Student: Which surface of the target does this nanobody cover? The target is a Cu-Zn superoxide dismutase from Gammaproteobacteria.

Target sequence: MKMRIYLGLLTLLAGQLLRAEVLTVDLHNIDDRGVGTGLGSLTFSERSGGLLIQHELGRLPPGAHGFHLHENPSCDPGEKDGAVQPGWSAGNHYDPAKSDRHEGPQGTGHLGDLPILNVDEAGRAIGAVTAPRLKMSDLKGRAVIIHAGSDTYSDEPEKGGGGGARIACGVIQ

Starting nanobody: EVQLVESGGGLVQAGESLRLSCAASGSISRFYPYGWYRQPPGKQREGVAAIFNPDITRYAESVKGRFAISKANAKNTVYLQMNSLRPEDTAVYYCKVVGGNSAYWGQGTQVTVSS

Co-folded model of the target and the binder:
Amino acid sequence: MKMRIYLGLLTLLAGQLLRAEVLTVDLHNIDDRGVGTGLGSLTFSERSGGLLIQHELGRLPPGAHGFHLHENPSCDPGEKDGAVQPGWSAGNHYDPAKSDRHEGPQGTGHLGDLPILNVDEAGRAIGAVTAPRLKMSDLKGRAVIIHAGSDTYSDEPEKGGGGGARIACGVIQ
Amino acid sequence: EVQLVESGGGLVQAGESLRLSCAASGSISRFYPYGWYRQPPGKQREGVAAIFNPDITRYAESVKGRFAISKANAKNTVYLQMNSLRPEDTAVYYCKVVGGNSAYWGQGTQVTVSS
């Protein structure tokens, strides 16, 4: 992964101070064997009202997908209950307040719970969402993950919004 | 704005069936996930079932094998088929849809299961 911080020469000091930093994260397909093919990128920037997440992704299953910041900077598989799980090394949804609740992007639960990512019928996600509680300083040292299923913004009827398997991941660092 | 209207509740005897409907209107994506939640008398609201596109479903353990959630995309309507009803299924049932940053709820429909 490459992080781009456009810190220009000295003559850009005023421009640098007035411009929000932009961070681009490459996403890849993941499975039980590890990190696979590239799917495109996310671009993060701060705006009034929250963290803007622009996405230009392809080759994803059509539909709505759970979309979360995870605590560890790894997309590697891990073991859960004796079975290999894609992206398990990323750990849980980012939750610095130790809330232990999955309540969506506007709730008081996991800080890493982002707005649902929509994929069109051609398998593309091109657009933007805004994460109202997230800041640029929350991103470094984490991973972003797209889940197979969508997100109920609730721990019921299943924990973590019900999105299931982790199918795409990008390390932020 | 998204609006949800539940219907199909009522009084039934244990062992009988009911089918709840949730008609959705407004700015609706066919990709929006839906769920059914219920609030038993004197208790907090609890999750019952959820349906995702493409037709992936999830259920609370207490209703697995008895309840089935489904969606008719052409009608923007979600159903909860409730079979083998028990007195503990008595609750107000709410439909929920999740889209963008928000969850949207209906007004609820009462289901009462007598012995």

Tutor: It covers a patch made mostly of loops, including the target's stretch from Ser150 to Gly162, with Gly63, Gln106, Ile116 and Glu121 also in reach. Numbering runs sequentially along each chain, with no antibody scheme. All structures and outcomes here are computed, and binding is judged by a prediction model's score for the interface rather than by experiment.

Student: What does the mutation R58K do in the binder's CDR2?

Tutor: It is inferior to the starting design by the score. Like Arg58, the lysine lies against the target's Glu158 and forms a salt bridge with it. The contacts don't explain the drop, though arginine's broad, flat tip may fit better.

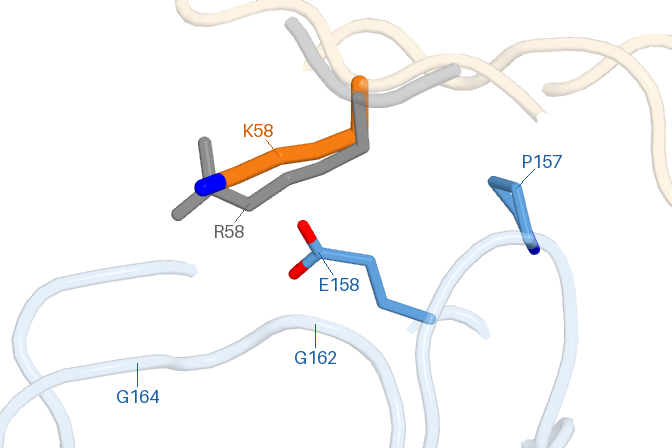
R58K near the target's Glu158 and Gly162, with the old side chain gray, the new one orange and target residues blue. Throughout, dashed lines are the polar contacts of just the one model drawn; the text counts only contacts that most of the models share.

Student: And P33Y, in CDR1?

Tutor: By the score it is far inferior. The binder's Pro33 rests on the target's Ile116, whereas the tyrosine variant cannot be placed reliably. A large ring may not fit, or the loop may need proline's rigidity.

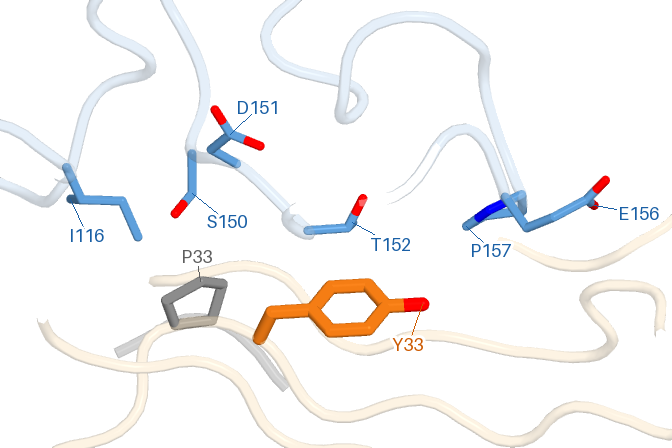
P33Y with the target's Ile116, Ser150 and Thr152.

Student: How does R58E fare?

Tutor: It is far inferior by the score, and its binding position is uncertain. Arg58 pairs with the target's Glu158, so a glutamate here would probably replace attraction with repulsion.

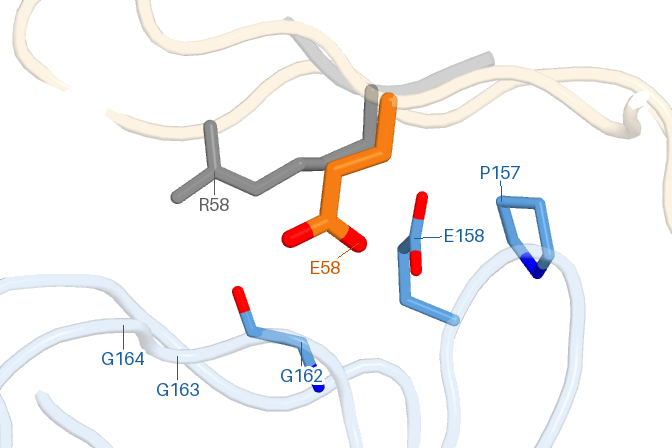
R58E beside the target's Pro157 and Glu158.

Student: What about A50K with G100S?

Tutor: That variant is also far inferior by the score, with no dependable pose. In the starting design, Ala50 sits against the target's Pro157, and the backbone of Gly100 in CDR3 hydrogen-bonds to the target's Tyr153. Lysine could crowd the first site or serine could strain the second, but I can't separate their effects.

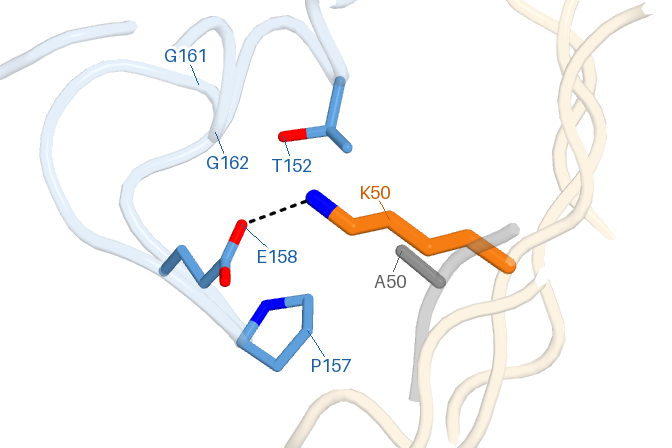
A50K near the target's Thr152, Pro157 and Glu158.

Student: What happens with S102N in CDR3?

Tutor: This one is superior by the score and becomes the running best. Serine and asparagine both only graze the target's Gln106 and Tyr153, so the contacts offer no explanation.

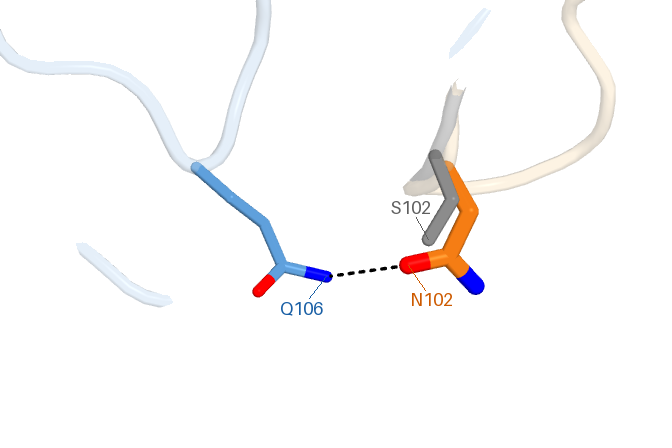
S102N beside the target's Gln106.

Student: With Asn102 in place, what do P33F and N53R do?

Tutor: The score rates the pair far inferior. In the running best, Pro33 lies against the target's Ser150, while Asn53 in CDR2 just brushes the target's Pro62, Gly63 and Ala64. The variant has no reliable placement. That echoes P33Y and suggests a ring is unwelcome at 33, although Arg53 may contribute.

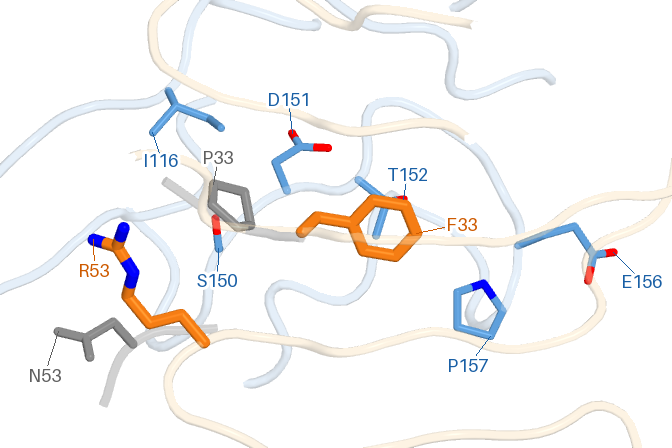
P33F and N53R, with the target's Ile116, Ser150 and Thr152.

Student: And F31L together with N102R?

Tutor: They are far inferior by the score. Phe31 in CDR1 covers the target's Gly63, but leucine only skims Asn118, and Arg102 keeps just a faint touch on Tyr153. The binder's Phe52 trades the target's Gly149 for Gly161. Arg30 loses its salt bridge to the target's Glu121, and Arg58 its hydrogen bond to the Gly162 backbone. The disturbance is widespread, and either mutation could be responsible.

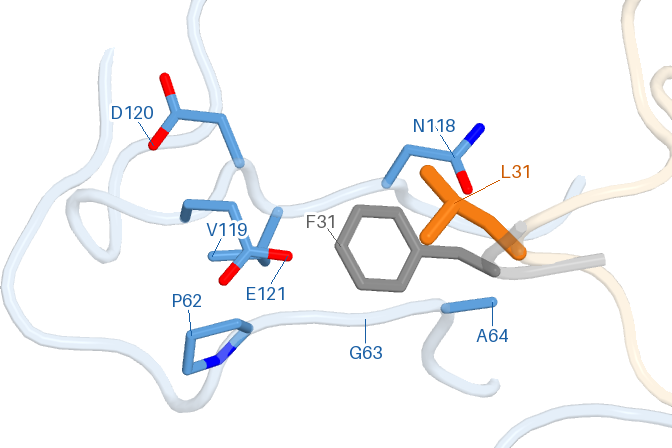
F31L near the target's Gly63, Asn118 and Glu121.

Student: How about F31M with N102S?

Tutor: By the score this variant is superior, and it is the new running best. Met31 keeps phenylalanine's contact with the target's Gly63, and Ser102 grazes the same residues as asparagine. Since serine is the original residue, F31M alone accounts for the gain over the start. Perhaps flexible methionine settles better against that loop, though its partner is unchanged.

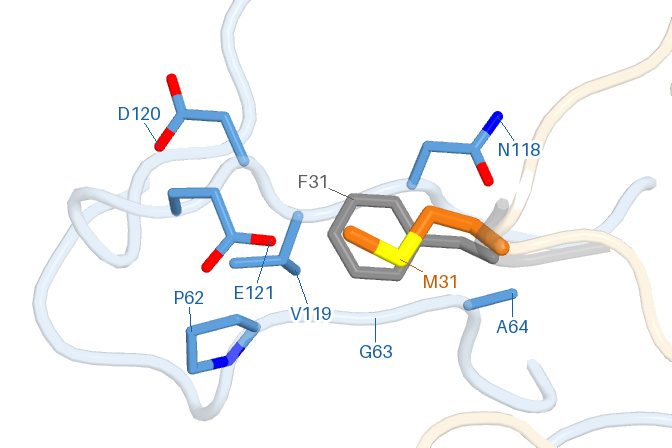
F31M near the target's Gly63, Ala64 and Glu121.

Student: What does F52N do in CDR2?

Tutor: It is inferior by the score. Phe52 spreads across the target's Gly149, Ser150, Thr152 and Gly162. Asparagine packs only against Ser150 and adds a hydrogen bond to the Gly162 backbone. Glycines leave backbone exposed for a flat ring to lie on, and the new bond apparently can't replace that coverage.

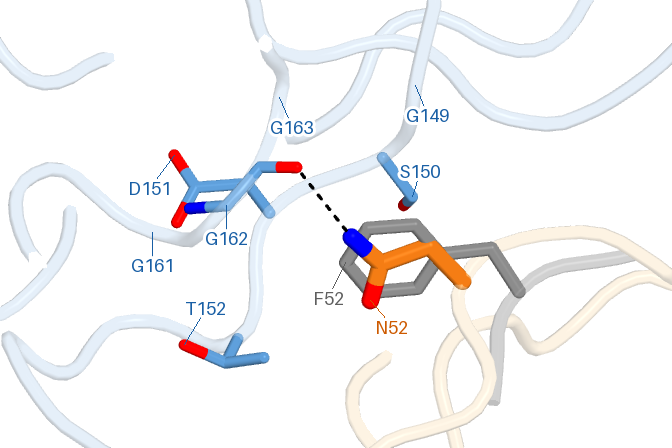
F52N with the target's Gly149, Ser150, Thr152 and Gly162.

Student: And R58Y?

Tutor: The score ranks it superior, so Tyr58 joins Met31 in the running best. Tyrosine gives up the salt bridge but still lies against the target's Glu158 and hydrogen-bonds to the Gly162 backbone. It also packs on Gly162, and the binder's Met31 now reaches the target's Glu121. Alongside the lysine result, this suggests that a broad, flat side chain matters more here than positive charge.

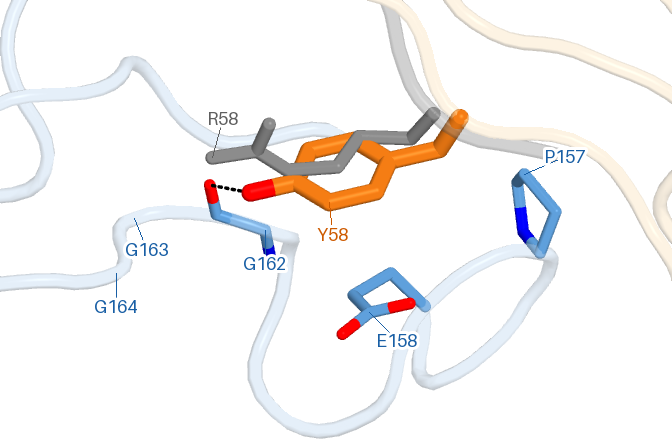
R58Y beside the target's Glu158 and Gly162.

Student: What comes of Y32E with A50G?

Tutor: The combination is far inferior by the score. Tyr32 in CDR1 hardly meets the target's Asn118, whereas Glu32 packs on Ala64 and hydrogen-bonds to its backbone. The binder's Pro33 also gains contact with the target's Asp151 and Thr152. However, Gly50 nearly loses Pro157, Arg30 loses its salt bridge, and Met31 leaves Gly63 and Glu121. A shifted CDR1 and a missing methyl group at 50 are both plausible causes.

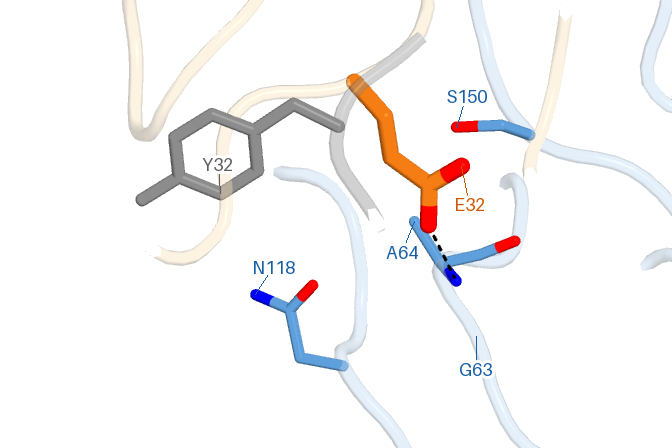
Y32E near the target's Gly63, Ala64 and Asn118.

Student: What about I56L in CDR2?

Tutor: It is about level by the score, so the running best keeps Ile56. Both side chains only brush the target's Gly149, and a similar hydrophobic residue at the margin probably changes little.

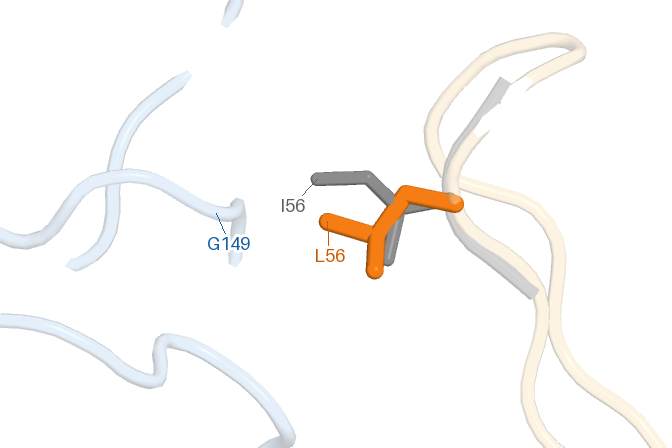
I56L beside the target's Gly149.

Student: How does G100R do?

Tutor: By the score it is inferior. Arg100 retains the backbone hydrogen bond to the target's Tyr153 and adds packing on Asn118, while the binder's Gly99 gains a backbone bond to Tyr153 too. But Asn101 loses its contact with the target's Pro115 and its bond to the Thr130 backbone, and Met31 loses Glu121. Accommodating arginine seems to cost neighbouring contacts.

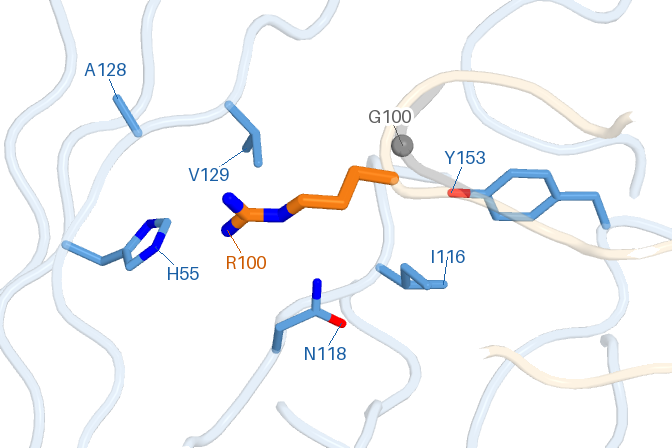
G100R with the target's Ile116, Asn118 and Tyr153.

Student: And V98H in CDR3?

Tutor: It is far inferior by the score. Val98 nestles among the target's Ile116, Thr152 and Tyr153, while the histidine variant has no trustworthy pose. A larger, more polar ring probably suits this snug, largely hydrophobic spot poorly.

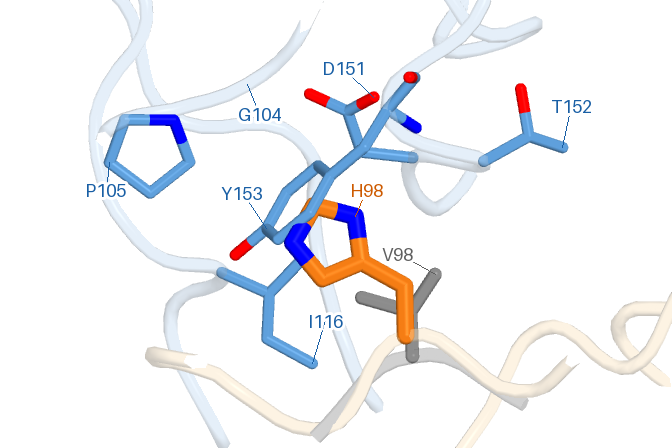
V98H laid onto the earlier design's pose, with the target's Ile116, Thr152 and Tyr153.

Student: What do Y59L and S102E do together?

Tutor: The score puts them roughly level with the running best, and neither is kept. Leu59 in CDR2, like tyrosine, scarcely reaches the target's Pro157. Glu102 turns a light touch into a hydrogen bond with the target's Gln106, and Pro33 gains contact with Ile116. Extra contacts need not improve predicted binding, perhaps because a bond at the rim competes with water.

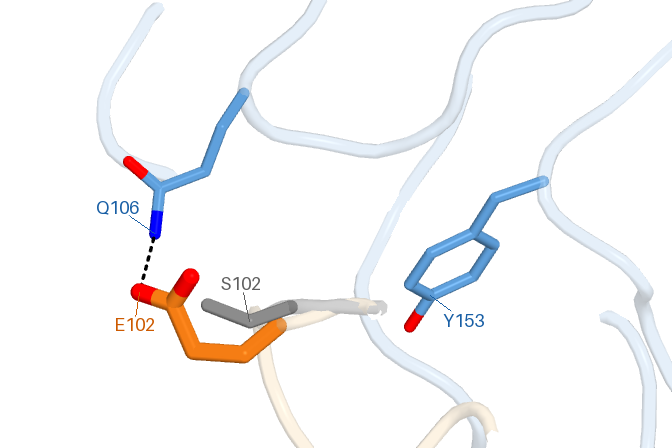
S102E beside the target's Gln106 and Tyr153.

Student: And Y58F with Y59V?

Tutor: This pair is also about equal by the score, so the running best stands. Phe58 keeps the packing on the target's Glu158 and Gly162 but lacks the hydrogen bond, and Val59 still just skims Pro157. The binder's Arg30 loses its salt bridge as well. Unless valine compensates, the ring at 58 seems to matter more than its hydroxyl.

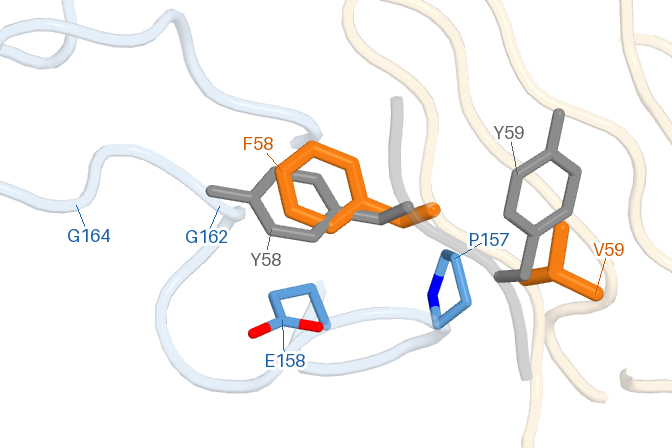
Y58F and Y59V near the target's Pro157, Glu158 and Gly162.

Student: What happens with V98E and G100L?

Tutor: They are far inferior by the score, and the binder adopts a different pose. Val98's packing on the target's Ile116, Thr152 and Tyr153 gives way to Glu98 against the target's Arg59. Gly100's bond to Tyr153 is replaced by Leu100 against the target's Gly38. Burying a charge at 98 or adding bulk at 100 could each disfavor the original site.

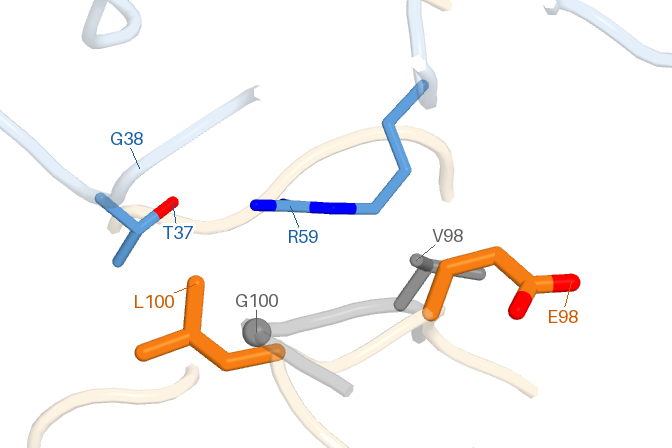
V98E and G100L, with the old binder laid onto the new pose, near the target's Thr37, Gly38 and Arg59.

Student: Which design is best overall?

Tutor: The one carrying F31M and R58Y. It is far superior to the start by the score, and its interface is predicted with confidence.

Final nanobody: EVQLVESGGGLVQAGESLRLSCAASGSISRMYPYGWYRQPPGKQREGVAAIFNPDITYYAESVKGRFAISKANAKNTVYLQMNSLRPEDTAVYYCKVVGGNSAYWGQGTQVTVSS

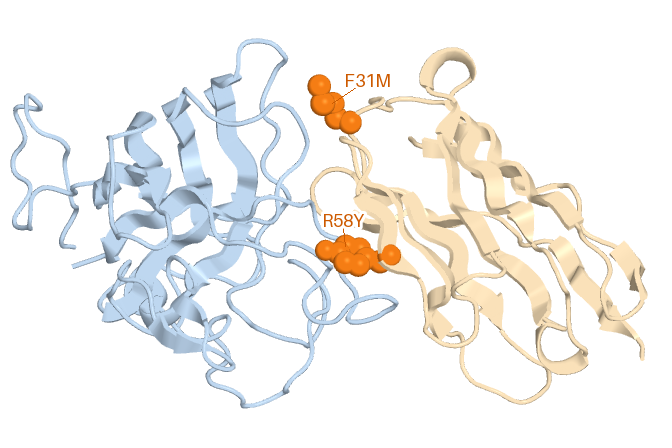
The final complex, with the target pale blue, the binder pale orange and the side chains that differ from the start as orange spheres.

Student: So what does this target want from a binder?

Tutor: The predictions favor broad, close coverage of its loops. That means aromatic rings at binder position 52, over the target's Gly149, Ser150, Thr152 and Gly162, and at 58, against Glu158 and Gly162. They favor flexible methionine at 31 against Gly63 and Glu121, compact hydrophobic valine at 98 among Ile116, Thr152 and Tyr153, proline at 33 and glycine at 100. Small Ala50 against Pro157 also looks worth keeping, though it changes only in paired mutations.

Polar contacts complete the modelled interface. The binder's Arg30 pairs with Glu121, Tyr37 and Gly47 bond to Glu156, Lys96 to Thr152, and Asn101 to Thr130, but none of these binder residues is varied. Positions 56, 59 and 102 appear more tolerant.

The predictions argue against a large ring at 33, a negative charge at 58, a small polar residue at 52, and bulkier or charged side chains at 98 and 100.